# Designing an antibody Fv against a WGR domain

The target is a WGR domain from Pleurocapsales: MTTYNLHLWKSASWKKETRYYNCQLQQNLFGDWIIVRSWGAQSSKRGRTMEQVCDSYTSACSAFQGVAKRRIAREYQLVTKQEY

The starting Fv, numbered sequentially along each chain: VH: EVQLQQSGAELVRAGSSVKMSCKASGYNITLHMNNWVKQRPGQGLEWIGYIIEHFFMNKYNEKFKGKTTLTVDKSSSTAYMQLRSLTSEDSAVYFCARATLQKKSIYLDYWGQGTTLTVSS VL: DISMTQGTSSLSARLGDRVTISCRASQDIKKKVNWYQQKPDGTVSLLIYYADKLHSGVPSRFSGSGSGTDYSLTISTLEQEDIATYFCQQFHIDSNTFGGGTKLEIK

Folding the sequences together gives this model.
Amino acid sequence: MTTYNLHLWKSASWKKETRYYNCQLQQNLFGDWIIVRSWGAQSSKRGRTMEQVCDSYTSACSAFQGVAKRRIAREYQLVTKQEY
Amino acid sequence: EVQLQQSGAELVRAGSSVKMSCKASGYNITLHMNNWVKQRPGQGLEWIGYIIEHFFMNKYNEKFKGKTTLTVDKSSSTAYMQLRSLTSEDSAVYFCARATLQKKSIYLDYWGQGTTLTVSS
Amino acid sequence: DISMTQGTSSLSARLGDRVTISCRASQDIKKKVNWYQQKPDGTVSLLIYYADKLHSGVPSRFSGSGSGTDYSLTISTLEQEDIATYFCQQFHIDSNTFGGGTKLEIK
Repeated sequence: MTTYNLHLWKSASWKKETRYYNCQLQQNLFGDWIIVRSWGAQSSKRGRTMEQVCDSYTSACSAFQGVAKRRIAREYQLVTKQEY
Repeated sequence: EVQLQQSGAELVRAGSSVKMSCKASGYNITLHMNNWVKQRPGQGLEWIGYIIEHFFMNKYNEKFKGKTTLTVDKSSSTAYMQLRSLTSEDSAVYFCARATLQKKSIYLDYWGQGTTLTVSS
Repeated sequence: DISMTQGTSSLSARLGDRVTISCRASQDIKKKVNWYQQKPDGTVSLLIYYADKLHSGVPSRFSGSGSGTDYSLTISTLEQEDIATYFCQQFHIDSNTFGGGTKLEIK
């Protein structure tokens, strides 16, 4: 039986100049932990999206952390209001 | 308004552990760096480490690895620091302090009032 | 890592004096230095970040300067409320160290 732990789901959004970057830690229809990344220009609807299936919750957390570290290193500003 | 309210003074025996708290209000505690700083009487400030709950990130000053565990409880908006295997060297005032996640601008813009720890033999 | 040296642990000055507190890093820290004030009651607050940027709400008599390894905090006109201990703090290369502090007293 697939169990969804919604309280463990996380998301974060960043922006830099005219660009955005979003990342979501969640589960797919099969309950697998996944990382969903999307990015592009803030004024465009032609952004890219990528999904990564992770082999565990721990692995997904590590991937989410990795995204955050890279955004910070590349000088993206974290969006503290969760609006899309 | 941003506030960090720390737990009260502690008197504990050497060899035991203590867990002190830092309750945040006026902002989302999970999306900021939650830092801890030690100050021995008449001494300067010593950085212990930080935790960012939302990103599962933490970092410790090498001196405090093994001595210290930092956690955040999202539901109570509270950061915690546990110190273990206490000795007289651990007697100090401990501050929690917030830093933003802005790149290259790591500054502690809000501080708690400090928690005094006294370790008795 | 990077050590921060405040060469003067205690400094006395008169009201109205211009006061400069120095801090030296063991290596180039690219202006990644902050200054904090600790009042006698123990409360700590940020004054200056990134070497020379004034934190919101801090009186304009406070300023920071420096580059490379040498940094300063200046109080242009010393006031009674400025009695405190002042700490520099570096944040270069994902490390954090504080200077030993400079206690400022009114003579």

All structures and binding outcomes here come from computational prediction, not from measurement.

## CDR-H2 and the CDR3 loops

What happens with VH F55->W, at a CDR-H2 position whose ring rests against target A12, W14, F64, A68 and L78?

Result: The variant ranks far lower than the starting design, which remains the baseline. The Fv can no longer be placed reliably on the target. This hydrophobic pocket probably fits a phenyl ring closely and lacks room for the larger indole.

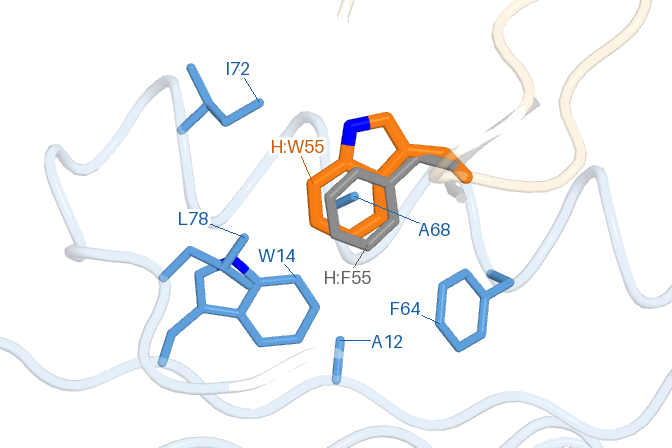
VH F55->W among target A12, W14, F64, A68 and L78, with the old side chain gray, the new one orange and target residues blue. Dashes in these pictures mark polar contacts in a single prediction; the description keeps to bonds found in a majority of the models.

How does VL I93->L fare, given that this CDR-L3 isoleucine has no consistent contact with the target?

Result: The change is predicted to be beneficial and enters the baseline. The leucine makes no lasting contact either, but the interface shifts elsewhere. VH M57 and L101 now meet target I72, and VH L101 gains a main-chain hydrogen bond with the backbone of target L78, while VH F56 leaves target L25. The effect seems indirect, perhaps through how the loops settle together.

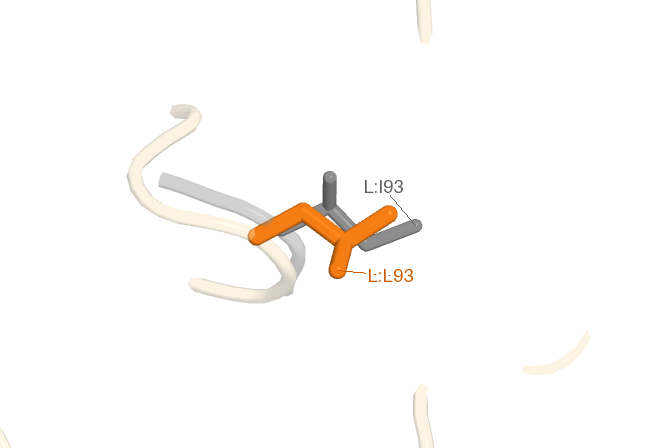
VL I93->L, with the old binder overlaid on the new pose and no target residue close enough to draw.

What follows from combining VH E53->I, L101->I and K104->R? In the baseline, VH E53 forms a salt bridge with target K10, VH L101 touches target I72 and L78 alongside its backbone bond, and VH K104 lies against target Q77.

Result: This combination ranks far lower, and no dependable binding pose emerges. Isoleucine cannot replace the charge of VH E53, which is one plausible cost, but the effects of the three changes cannot be separated.

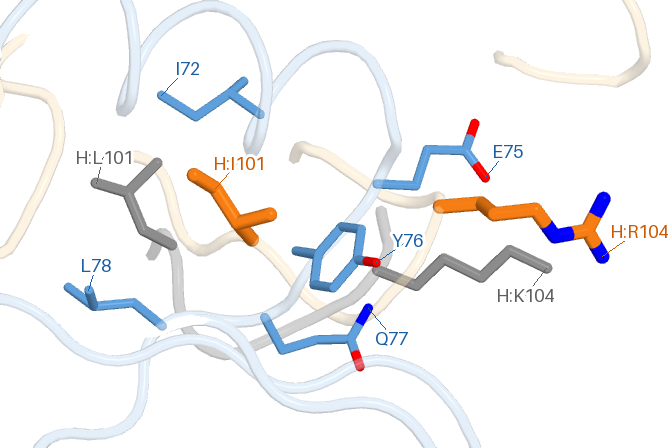
VH L101->I and K104->R, overlaid on the earlier pose beside target I72, E75, Q77 and L78.

VH I52 only grazes target I72. What does VH I52->T do?

Result: It is predicted to be strongly deleterious, leaving the arrangement of the complex uncertain. So faint a contact does not explain the loss. The isoleucine may support CDR-H2 in a way that the smaller, polar threonine cannot.

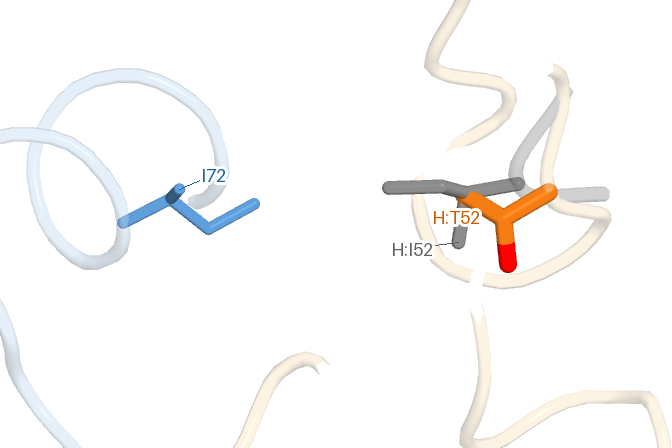
VH I52->T, overlaid on the earlier pose near target I72.

How does VH F55->P compare with the phenylalanine that sits among target A12, W14, F64, A68 and L78?

Result: Proline ranks far lower and yields no trustworthy pose. It probably leaves much of the pocket empty while constraining the loop backbone. Together with the tryptophan variant, this suggests a need for phenylalanine's particular size and shape.

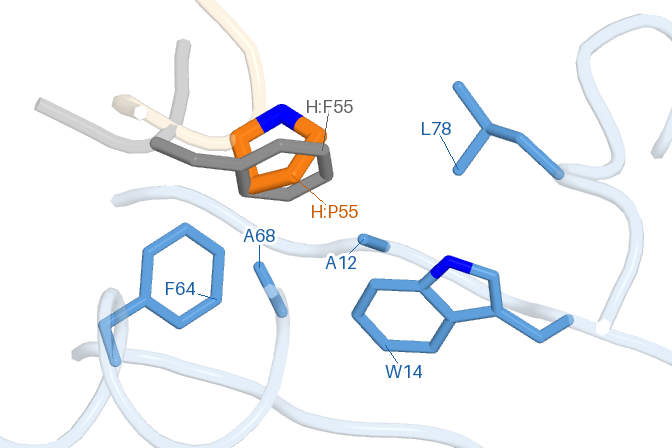
VH F55->P, overlaid on the earlier pose among target A12, W14, F64, A68 and L78.

What if VH F55->Y, F56->G and L101->M are made together? VH F55 occupies that same pocket, and VH L101 meets target I72 and L78. VH F56 touches target K10, C61 and F64, and its backbone hydrogen-bonds to target Q65.

Result: The set is predicted to be highly deleterious, with no well-defined complex. Tyrosine brings a hydroxyl to a nonpolar site, glycine removes a ring and loosens the backbone, and methionine is more flexible than leucine. Any of these could contribute.

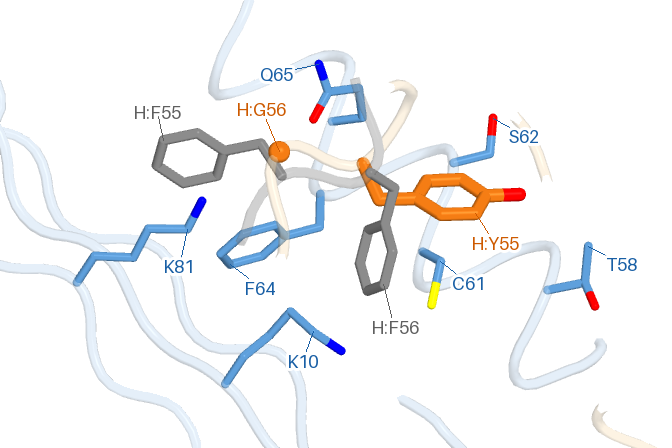
VH F55->Y and F56->G with target K10, C61, F64 and Q65.

What about VH E53->Q, F56->M and L101->R? These replace, respectively, the salt-bridge partner of target K10, the ring against target K10, C61 and F64, and the leucine on target I72 and L78.

Result: The variant ranks far below the baseline. VH Q53 loses the salt bridge, and VH M56 keeps target K10, C61 and the bond to Q65 but misses F64. VH R101 touches target E75 in place of the leucine's contacts and backbone bond. Elsewhere, VH L31 reaches target T80, VH M33 reaches target I72 and the VH F55 backbone bonds to target Q65, while VH Q102 loses a hydrogen bond to target T80. The gains apparently fail to offset the lost charge pairing and hydrophobic fit, though no single change can be blamed.

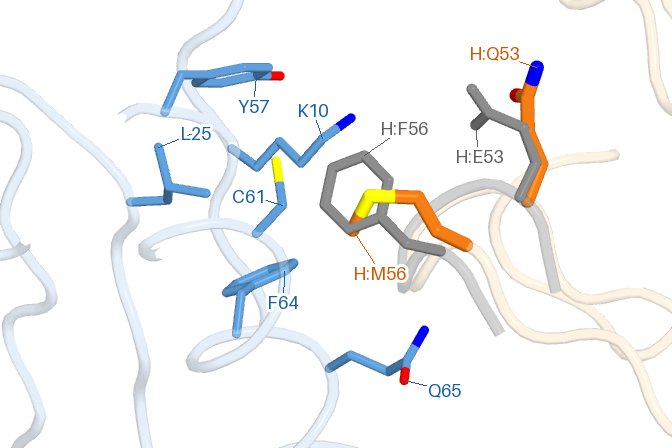
VH F56->M and E53->Q with target K10, C61, F64 and Q65.

## The target surface from I72 to L78

What is the effect of VH L101->P alone, where leucine contacts target I72 and L78 and pairs with the latter's backbone?

Result: A strongly deleterious effect is predicted, and the Fv finds no clear position. Proline lacks an amide hydrogen and restricts the main chain, so it may disrupt both backbone pairing and side-chain packing.

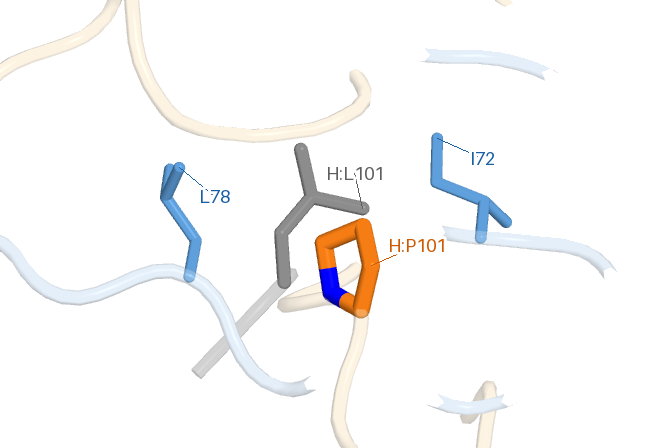
VH L101->P, overlaid on the earlier pose beside target I72 and L78.

VL K32, in CDR-L1, forms a salt bridge with target E75. How does VL K32->R rank?

Result: It ranks far lower, without a reliable pose. Positive charge alone appears insufficient, perhaps because arginine's broad guanidinium group does not fit where lysine's amine does.

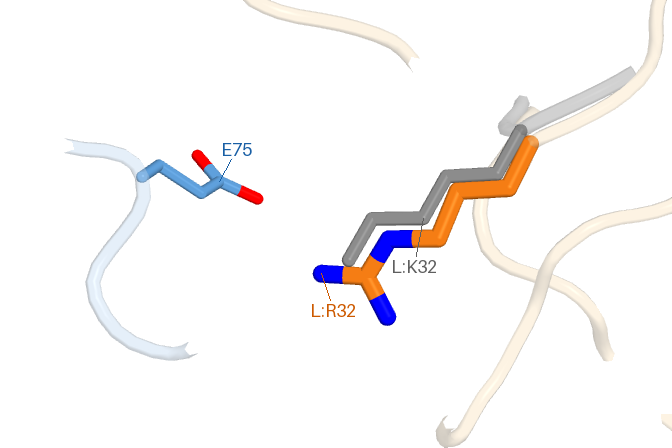
VL K32->R, overlaid on the earlier pose beside target E75.

What does VH L101->Q do to the CDR-H3 contact with target I72 and L78?

Result: Glutamine is predicted to be highly deleterious, and the binding mode becomes uncertain. Its backbone can hydrogen-bond as leucine's does, so the likely problem is a polar amide facing aliphatic side chains.

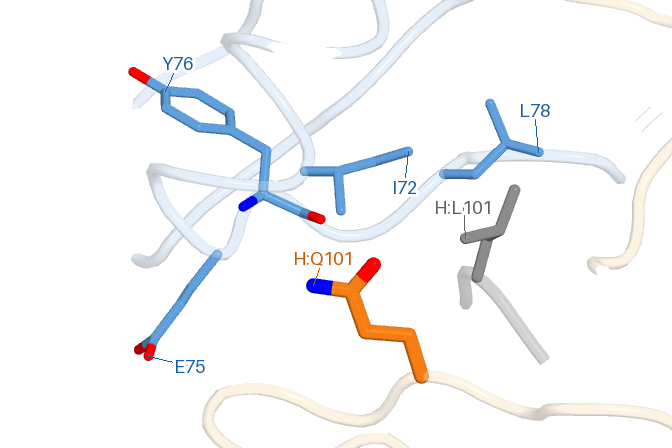
VH L101->Q, overlaid on the earlier pose near target I72, E75, Y76 and L78.

How does VH K104->S fare, replacing the CDR-H3 lysine that leans on target Q77?

Result: The variant ranks higher and becomes the baseline. Serine sits against target E75 instead. A short side chain may fit more easily beside this target loop, and with VL K32 already pairing with target E75, another positive charge may be unnecessary.

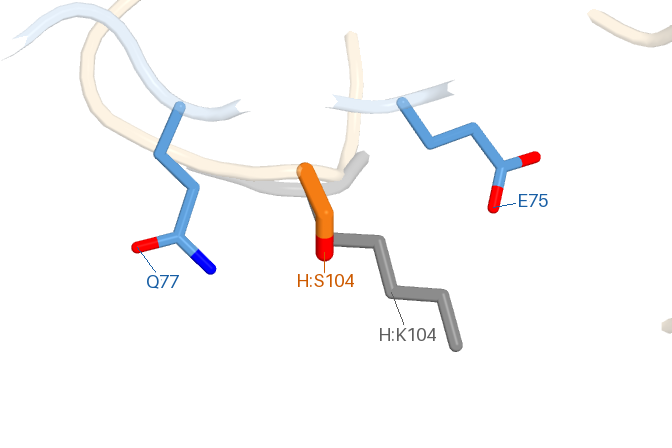
VH K104->S with target E75 and Q77.

## The VH loops and the edges of the interface

What happens with VH H54->F, where histidine touches target K10 and F64 and hydrogen-bonds to the backbone of target S11?

Result: On this baseline, the change is predicted to be strongly deleterious. Phenylalanine keeps target K10 and F64 and adds K81, Q82 and E83, but cannot make the hydrogen bond. VH L31 also gains target K81, while VH L101 loses target I72. The new contacts near the target's C-terminus may be worth less than those given up.

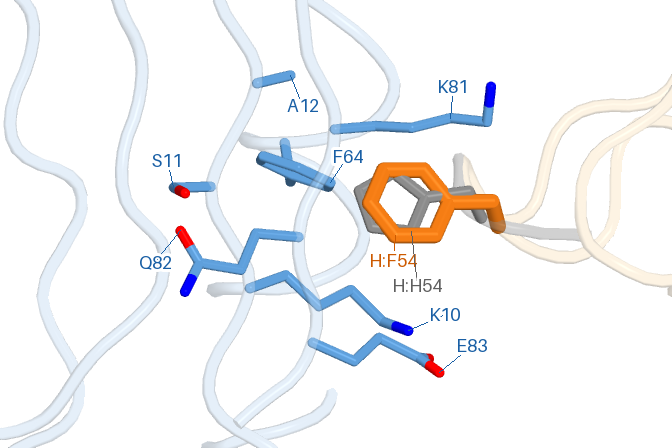
VH H54->F with target K10, S11, F64, K81, Q82 and E83.

VH M33, in CDR-H1, has no persistent target contact. What comes of VH M33->A?

Result: Alanine ranks lower. It makes no stable contact itself, and VH L101 comes away from target I72. Methionine's bulk may help hold CDR-H3 in place.

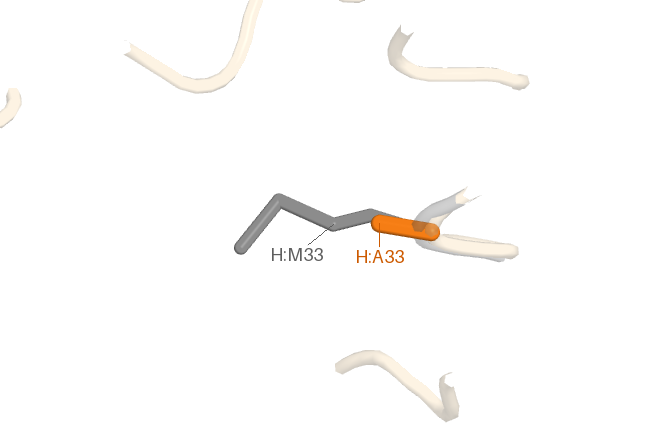
VH M33->A, with no target residue near enough to show.

How does VH S105->Y turn out, at a CDR-H3 serine that does not regularly touch the target?

Result: The variant ranks far lower and lacks a convincing pose. No direct contact accounts for this, although a large ring could crowd the loop out of shape.

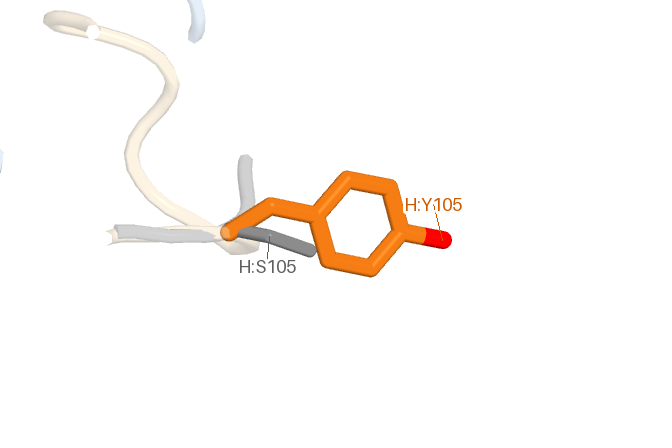
VH S105->Y, overlaid on the earlier pose with no target residue in range.

The adjacent VH I106 has no settled target contact either. What does VH I106->F do?

Result: Phenylalanine here is predicted to be strongly deleterious. It gains no lasting contact and the rest of the interface looks the same, so the contacts leave this outcome unexplained.

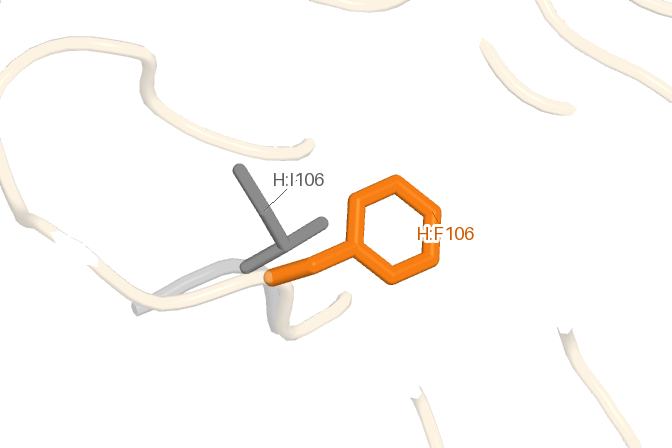
VH I106->F, with no target residue close enough to appear.

What happens when VH H54->F, M57->I and Q102->Y are combined? VH H54 touches target K10 and F64 and bonds to the target S11 backbone, VH M57 lies along target Q65, K69 and I72, and VH Q102 meets target T80.

Result: Together they are predicted to be beneficial, and all three enter the baseline. VH F54 touches only target K10 and F64, and VH I57 keeps target Q65 and K69. VH Y102 rests on target L78 and V79, while VH M33 picks up target I72. Tyrosine's ring plausibly suits its nonpolar neighbours, but no variant isolates its contribution. Since VH H54->F alone ranks far lower, its companions seem either to outweigh it or to alter how it sits.

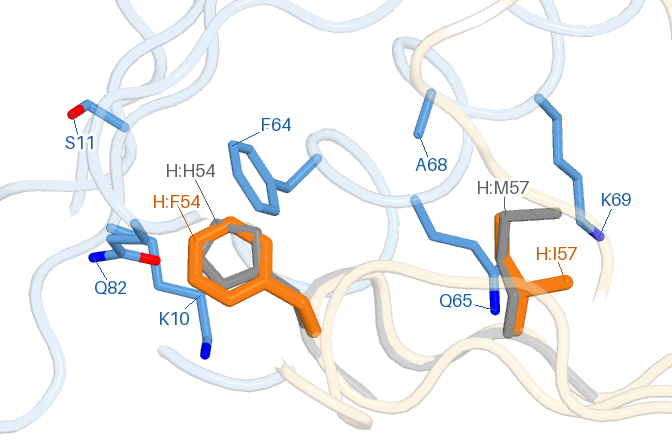
VH H54->F and M57->I with target K10, S11, F64, Q65 and K69.

How do VH T30->S, I52->W and I106->F fare together? VH T30 has no regular target partner, while VH I52 and I106 now each just brush target I72.

Result: This variant ranks lower and is not kept. VH S30 and N28 hydrogen-bond to target E83, VH W52 meets target L78 and K81, and VH F106 has no stable contact. VH L31 touches target E83 and bonds through its backbone to target K81. However, VH M33 leaves target I72, and target L78 loses both its backbone bond with VH L101 and its contact with VH Y102. The variant seems to trade central interactions for peripheral ones, with each change's share unknown.

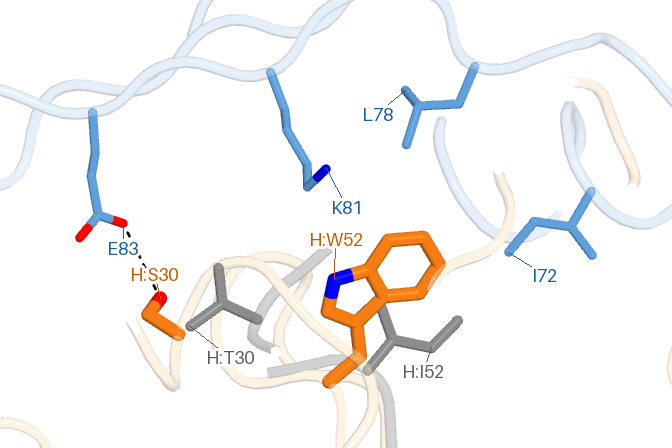
VH I52->W and T30->S with target I72, L78, K81 and E83.

## The whole interface

The best design carries VL I93->L and VH H54->F, M57->I, Q102->Y and K104->S. It ranks far higher than the start, and its interface is predicted with confidence.

Its sequence: VH: EVQLQQSGAELVRAGSSVKMSCKASGYNITLHMNNWVKQRPGQGLEWIGYIIEFFFINKYNEKFKGKTTLTVDKSSSTAYMQLRSLTSEDSAVYFCARATLYKSSIYLDYWGQGTTLTVSS VL: DISMTQGTSSLSARLGDRVTISCRASQDIKKKVNWYQQKPDGTVSLLIYYADKLHSGVPSRFSGSGSGTDYSLTISTLEQEDIATYFCQQFHLDSNTFGGGTKLEIK

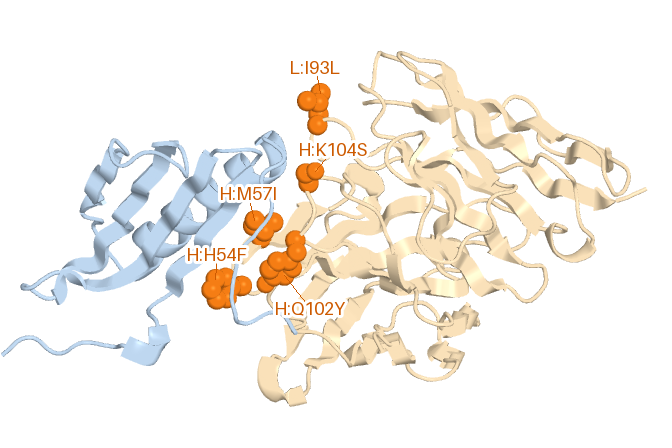
The final complex, with the target pale blue, the binder pale orange and side chains that differ from the start as orange spheres.

The predictions favor a closely fitted hydrophobic core in CDR-H2. VH F55 fills the pocket of target A12, W14, F64, A68 and L78, while VH F56 covers target K10, C61 and F64 and bonds through its backbone to target Q65. In CDR-H3, they favor leucine at VH 101, lying against target I72 and L78 and pairing with the latter's backbone.

Near target E75, the preferred residues are lysine at VL 32 and a small serine at VH 104. VH F54, I57 and Y102 are favored only as a set. Positions with little direct contact matter too, with nonpolar, nonaromatic residues preferred at VH M33, I52 and I106 and at VL L93.

For predicted binding, the changes to avoid are resizing VH F55, putting proline or a polar side chain at VH 101, swapping VL K32 for arginine, and adding aromatic bulk at VH 105 or 106. Variants that reach target K81 to E83 while giving up interactions with target I72 or L78 are also disfavored.